# Reading a minibinder's interface with flavodoxin

The surface this binder covers is made mostly of loops on a gammaproteobacterial flavodoxin, a small electron-transfer protein. It offers exposed backbone, aromatic rings and acidic side chains. The binder, 94 residues long, meets it with three helices and a connecting loop.

Target sequence: MAHVAIFVGSMYGNAEGLAEKIRSVLVAAGHEANVYSSATLADLTTASTALFVSSTTGQGDIPDNLQPLFLQMQSQFPMMTGKLCGVIALGDSSYGDTYCGAGRQIDTLLQELNATLPVKRLDVDACEYFEPWEAAETWVADWITHLE

Starting binder: ESLYEKLLKFFRSQPELKNFSEKRKEETAEEIAEAFLKDLDEERIREILSGDYNAPIIEVVEEIAKELPMSSKIKVKLYKLIRDFLKERLAERQ

Backbone model:
Amino acid sequence: MAHVAIFVGSMYGNAEGLAEKIRSVLVAAGHEANVYSSATLADLTTASTALFVSSTTGQGDIPDNLQPLFLQMQSQFPMMTGKLCGVIALGDSSYGDTYCGAGRQIDTLLQELNATLPVKRLDVDACEYFEPWEAAETWVADWITHLE
Amino acid sequence: ESLYEKLLKFFRSQPELKNFSEKRKEETAEEIAEAFLKDLDEERIREILSGDYNAPIIEVVEEIAKELPMSSKIKVKLYKLIRDFLKERLAERQ
Repeated sequence: MAHVAIFVGSMYGNAEGLAEKIRSVLVAAGHEANVYSSATLADLTTASTALFVSSTTGQGDIPDNLQPLFLQMQSQFPMMTGKLCGVIALGDSSYGDTYCGAGRQIDTLLQELNATLPVKRLDVDACEYFEPWEAAETWVADWITHLE
Repeated sequence: ESLYEKLLKFFRSQPELKNFSEKRKEETAEEIAEAFLKDLDEERIREILSGDYNAPIIEVVEEIAKELPMSSKIKVKLYKLIRDFLKERLAERQ
């Protein structure tokens, strides 16, 4: 059983829907899972496993509700050796260079903090998948196989 | 070209939607265009387009799909149509 913290970043609550679906799948698989829309660094460091689900704002920026946690991770630099993490980005590829920019930044920082990322970051494109779960279902199934 | 006209042309062009009546397509296009445009000023358009995952547009597509059930593939096309409409509207307000 893993204790999964799901950290959400979105402007309109759009990542929360996917996060709640993933939480229900994790619970059905026998894990504990909680969704955080306004998390602190302590929420991250006390969790055994962390999954980030985020859209992007502005010019590749991390949404306001997730940005405080992201800045704390950058400034406090908590080493996450041995902590299993994952990243799912929601975006629209018509935005070009800024597409899924928040997810890319989170992914990079997690690697710098030495987290274990057993499955490559998923970028969900609104130009391909109207329902994010259609894109995420297989990824989540794979990611869950790495949980204890 | 108005959002009503764009939506109606789109509905008429989709083979998947051919069995819905012309009246139902017209009423859906009219109802959605009126509701979506009611409070749609430049500031609101900029806000909707500021993120690369446009939940407000997705909600409009879901409302349309309640009246004209359609596949996920058609919903993606409709999402793009509405997103592009907003970009065009913003460009016209220079």

All structures and binding changes here are computed predictions, not measurements. Every substitution is in the binder, and each mutant is made from and compared with the reference, the best design so far.

## 1. I48V, L49F and V76E

Assume I48V, L49F and V76E are introduced: is binding predicted to drop? Yes, sharply, and no reliable pose emerges. In the reference, binder V76 on helix 5 rests against target C127, Y129 and F130, a largely nonpolar patch where a charged glutamate plausibly fits badly. But the helix 3 substitutions could also matter, since L49 hydrogen-bonds to target Y95 through its backbone and I48 grazes target Y12.

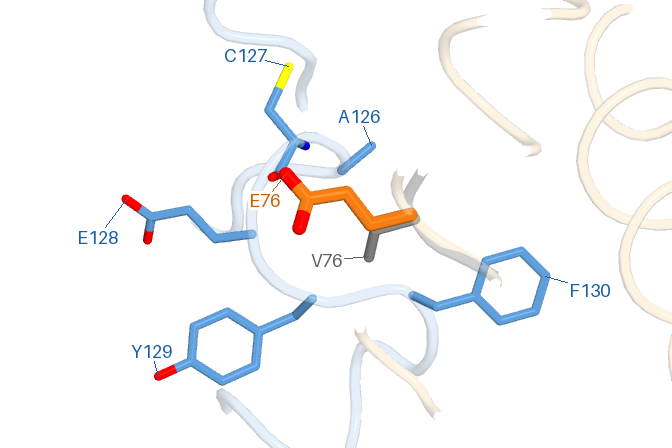
V76E, overlaid on the reference pose near target C127, Y129 and F130, with the old side chain gray, the new one orange and target residues blue. Each close-up shows one of several predicted models, with close polar atoms joined by dashes; the text counts only contacts that most of the models share.

## 2. R44I, E62M and R83K

Would you expect R44I, E62M and R83K to destabilise the complex? Yes, it is predicted to be much less stable, with no dependable pose. Binder R83, on helix 5, forms a salt bridge with target D92 and a hydrogen bond with S94. Lysine keeps the charge but lacks arginine's broad, branched tip, so it may not serve both partners. The substitutions beside target Y12 (R44I) and F130 (E62M) cannot be excluded.

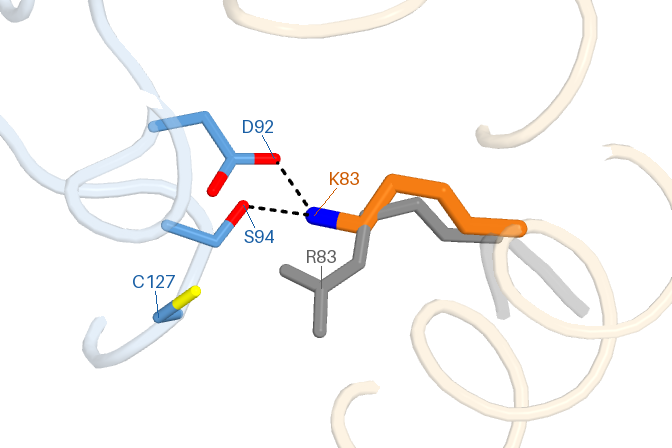
R83K beside target D92, S94 and C127.

## 3. I58K and E62R

Does the pair I58K and E62R help or harm binding? It helps, by prediction. Both sit on helix 4 against target F130. Binder K58 keeps that packing and adds hydrogen bonds to the backbone of target A126, Y129 and F130. R62 replaces a negative charge near target E131 with a salt bridge to it. Long basic side chains seem suited here, with stems that cover the ring and tips that reach oxygens. This mutant becomes the reference.

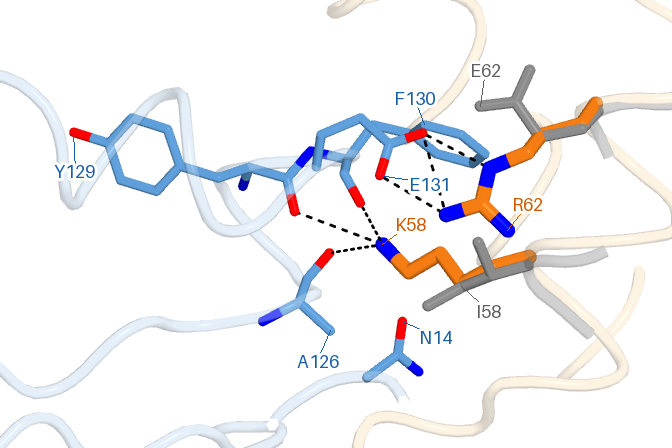
I58K and E62R with target A126, Y129, F130 and E131.

## 4. D52Y, A55V and K80H

If the budget covers only mutants predicted to bind better, does D52Y with A55V and K80H qualify? It does not: predicted binding plunges and the pose is uncertain. Binder D52, in the loop, hydrogen-bonds to target S55 and the backbone of M11, Y12 and T56. A bulky tyrosine probably cannot occupy that polar niche, though the substitutions against target Y12 (A55V) and C127 (K80H) may contribute.

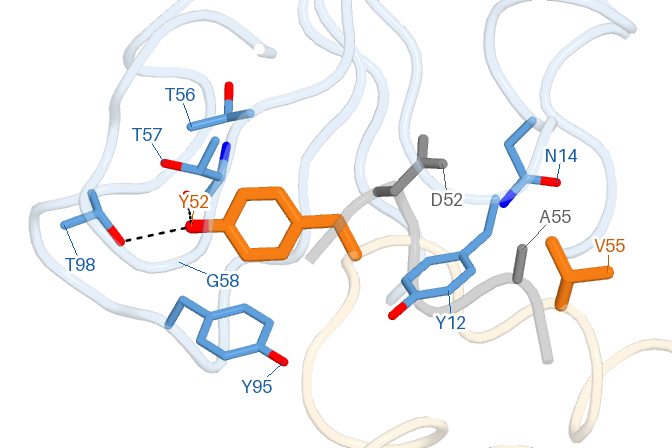
D52Y and A55V near target Y12, N14, T56 and Y95.

## 5. Y53N, K58F and K80E

Do Y53N, K58F and K80E reduce affinity? No, predicted affinity stays about level. In the binder's loop, N53 retains only target L90 and G91 from tyrosine's broad footprint. Binder F58 loses lysine's hydrogen bonds but packs against target N14, A126 and F130, while E80 only brushes C127. New packing may offset the losses, but the contacts do not fully explain the tie. The reference stays.

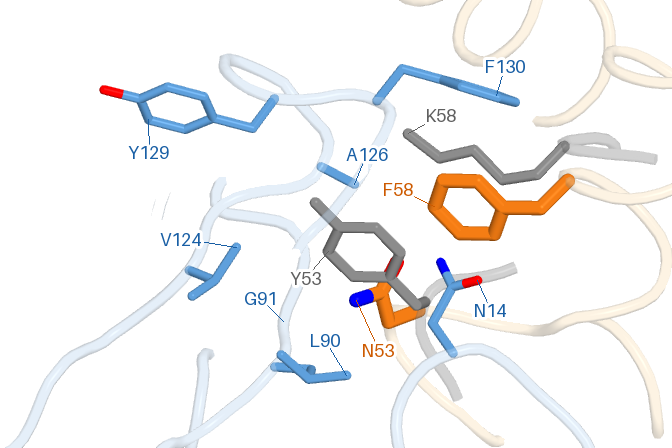
Y53N and K58F among target N14, L90, G91, A126 and F130.

## 6. R44K, S50V and E67K

How does predicted affinity change with R44K, S50V and E67K? It rises. At the end of helix 3, binder V50 keeps serine's backbone hydrogen bond to target G58 and adds nonpolar contact with M11. That is the most visible explanation, as neither new lysine touches the target steadily, although their added charge overall could favor an acidic partner. All three substitutions are carried forward.

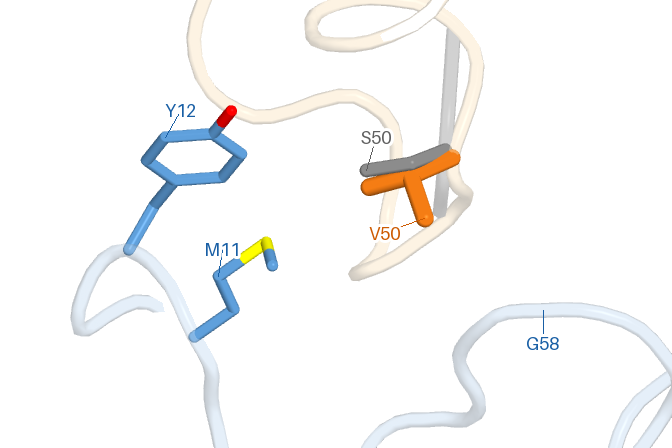
S50V next to target M11, Y12 and G58.

## 7. A55R and V61A

Suppose A55R and V61A are made on helix 4: is binding predicted to drop? Yes, it is. Binder R55 keeps alanine's contact with target Y12, packs against N14 and hydrogen-bonds to the backbone of Y12 and G13. A61 still touches target F130, presumably covering less of it than valine. Extra hydrogen bonds evidently do not guarantee a better design, and the contacts leave the cause unsettled.

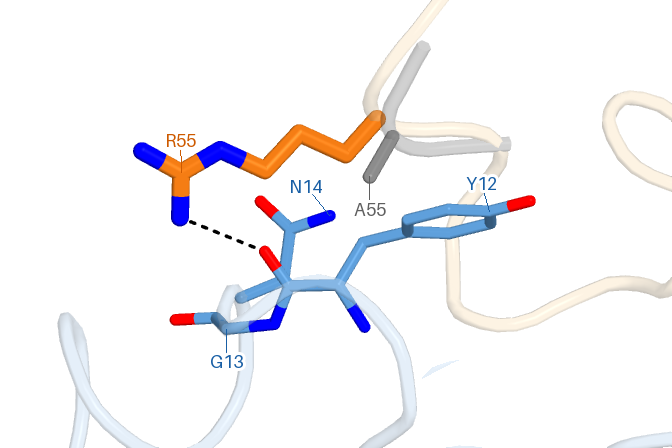
A55R beside target Y12, G13 and N14.

## 8. G51P, R62M and K80Y

Should G51P, R62M and K80Y be expected to destabilise the complex? Yes, the predicted destabilisation is large. Binder M62 stays on target F130 but gives up the E131 salt bridge, while Y80 gains a hydrogen bond to target D92. The binder shifts, losing backbone bonds from L49 to target Y95 and from V50 to G58. Rigid proline may deny the loop a shape that glycine allows.

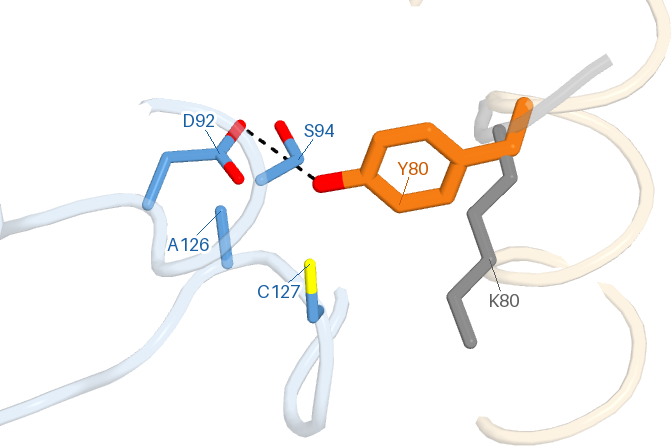
K80Y near target D92, S94, A126 and C127.

## 9. D52N, P56I and R62P

Is D52N with P56I and R62P a help or a harm? It is predicted to do severe harm, leaving no trustworthy pose. Asparagine removes the charge from binder D52, which is surrounded by target hydrogen-bonding groups, and isoleucine replaces the proline against target Y12. R62P forfeits the side chain that pairs with target E131 and may distort helix 4. These effects cannot be separated.

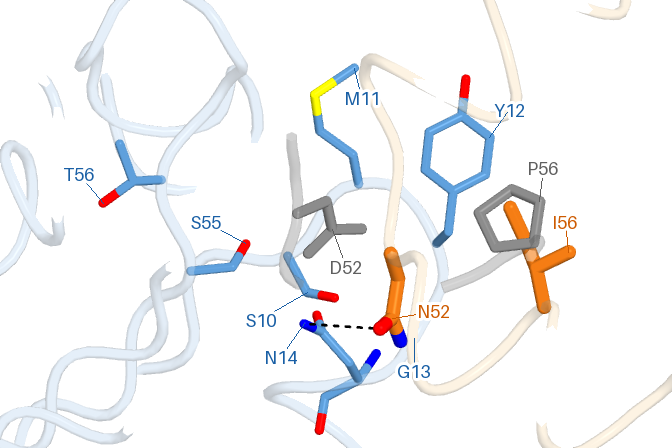
D52N and P56I along target S10 to N14, S55 and T56.

## 10. E47N, N54L and R83Y

Does E47N with N54L and R83Y earn a place on a budget reserved for improvements? No, predicted binding falls steeply. Binder N47 preserves the backbone bond to target Y12. However, L54 in the loop cannot make asparagine's hydrogen bonds to target D92 and Y95, and Y83 loses arginine's links to D92 and S94. Taking two polar partners from target D92 is a likely cost.

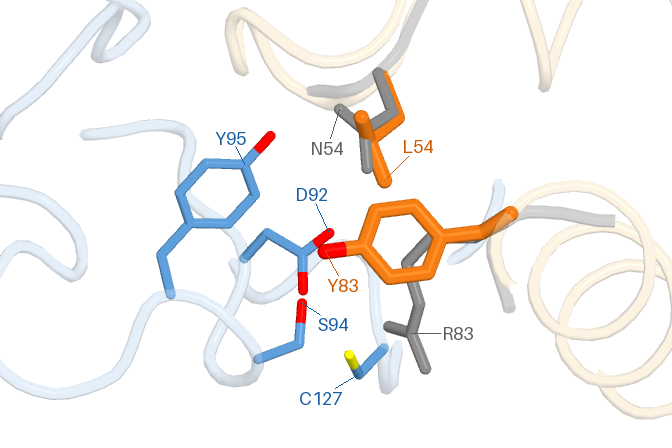
N54L and R83Y facing target D92, S94 and Y95.

## 11. L49V, A55D and P56E

Do L49V, A55D and P56E lower affinity? No, it is predicted to increase. Binder D55 trades alanine's contact with target Y12 for packing on G13 and hydrogen bonds to N14's backbone and side chain. A short carboxylate plausibly suits these donors at the start of a target helix. Binder E56 has no lasting target contact, V49 keeps the backbone bond to target Y95, and D52 moves toward target T56 and G91. The three together form the new reference.

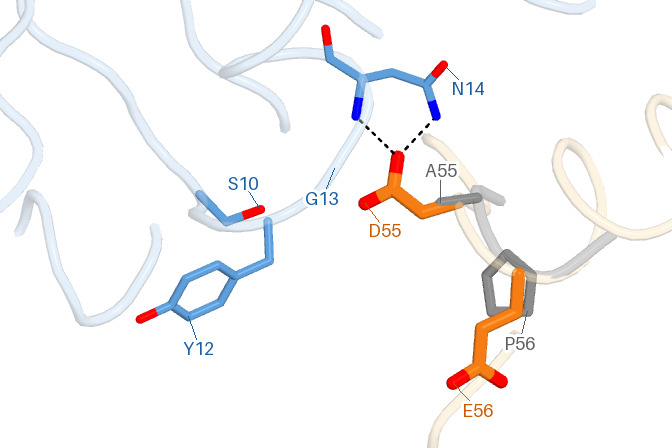
A55D and P56E near target Y12, G13 and N14.

## 12. V61T, K75F and K87R

What happens to predicted affinity with V61T, K75F and K87R? It falls a long way. On helix 5, binder F75 packs against target F130 as lysine does, and R87 adds hydrogen bonds to target S94 and Y95. The more polar T61, however, loses steady contact with F130. Together with the V61A mutant, this suggests that valine's nonpolar bulk matters, though neither mutant isolates it.

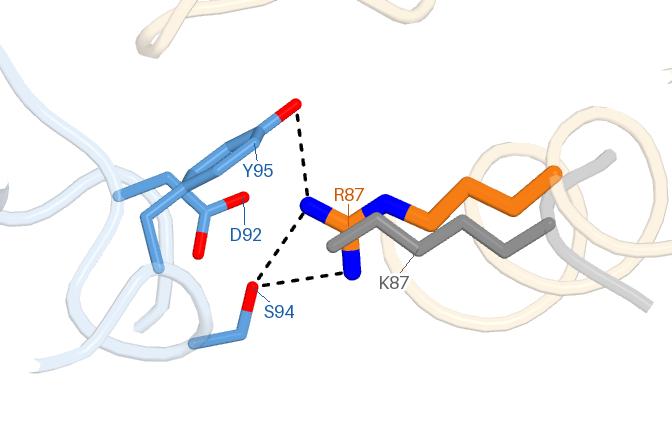
K87R beside target D92, S94 and Y95.

## 13. G51N and R83F

If G51N and R83F are introduced, is binding predicted to weaken? Yes, greatly. Binder N51 loses glycine's backbone bond to target Y95, and F83 abandons target D92 and S94. The binder repositions, also breaking the backbone bond between its D52 and target T56. Both replacements of G51 accompany a shifted pose, hinting that the loop needs glycine's flexibility.

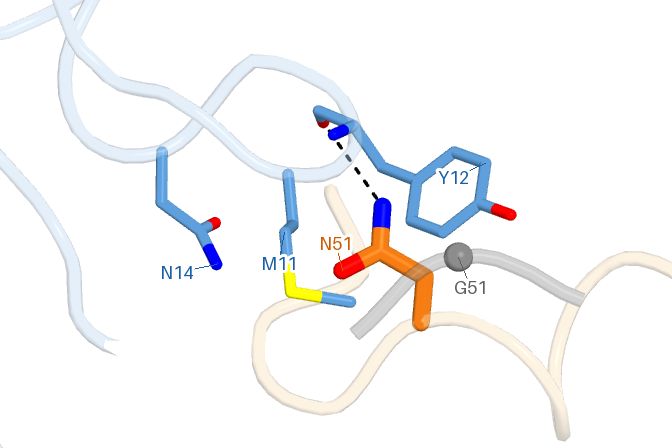
G51N near target M11, Y12 and N14, with the old binder overlaid on the new pose.

## 14. K80R and R83A

Would you expect K80R and R83A to unsettle the complex? Yes, predicted stability collapses, and no convincing pose remains. Alanine cannot reach target D92 or S94, and an arginine one helical turn away, where K80 meets target C127, does not rescue the design. Since position 80 accepts even glutamate in the fifth mutant, losing R83 is the likelier cause.

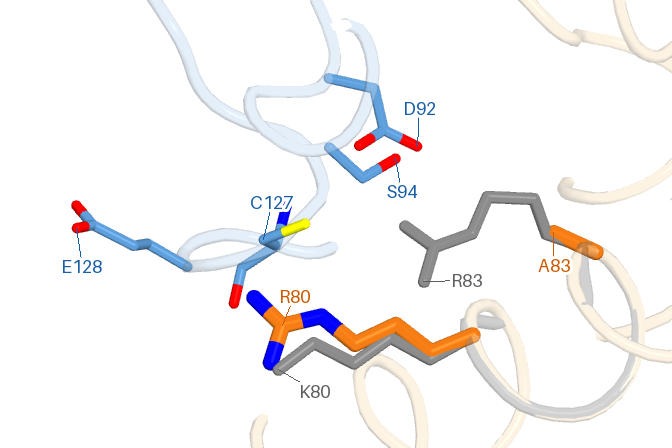
K80R and R83A, overlaid on the reference pose near target D92, S94, C127 and E128.

## 15. D52F and Y53Q

Do D52F and Y53Q help or harm? They are predicted to harm binding badly. Binder F52 touches only target T57, giving up aspartate's bonds to the backbone of T56, D92 and C100. Q53 takes over some of those neighbors but leaves tyrosine's contacts with target N14, L90, A126 and P132. The loop appears to slip out of register, and binder D55 loses its backbone bond to target N14.

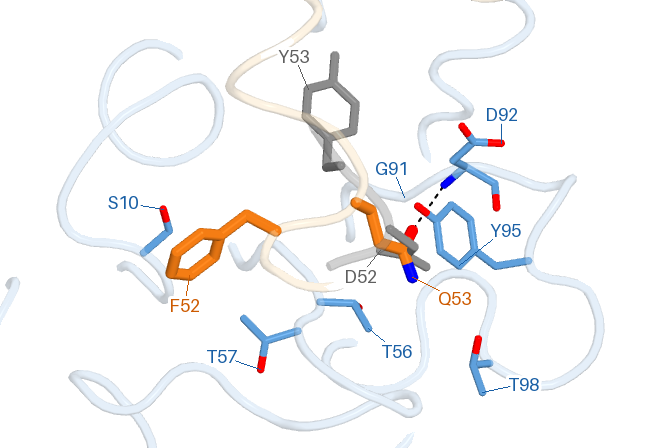
D52F and Y53Q among target T56, T57, G91, D92 and Y95.

## What this surface wants

The best design is the eleventh mutant, predicted to bind far better than the start. It carries R44K, L49V, S50V, A55D, P56E, I58K, E62R and E67K.

Final binder: ESLYEKLLKFFRSQPELKNFSEKRKEETAEEIAEAFLKDLDEEKIREIVVGDYNDEIKEVVREIAKKLPMSSKIKVKLYKLIRDFLKERLAERQ

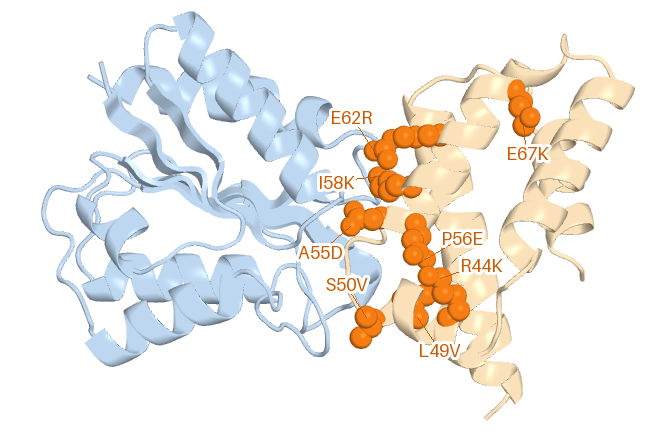
The final complex, with the target pale blue, the binder pale orange and side chains that differ from the start as orange spheres.

Because substitutions come in groups, preferences at single positions remain inferences. In and around the binder's loop, the predictions favor backbone hydrogen bonds from positions 49 to 52, with valine at 50, flexible glycine at 51 and compact aspartate at 52. They also favor polar N54 toward target Y95 and aspartate at 55 against target N14. Binder Y53 packs broadly, although one mutant holds level without it.

Around target F130, the predictions favor nonpolar valines at binder positions 61 and 76, lysine's long stem at 75, and basic side chains at 58 and 62, the latter pairing with target E131. Phenylalanine at 58 may be tolerated. Across from target D92 and S94, they favor arginine at 83, since every mutant replacing it fares far worse.

The predictions argue against bulk or lost charge at 52, replacing G51 or R83, proline within helix 4, and polar side chains at 61 or 76.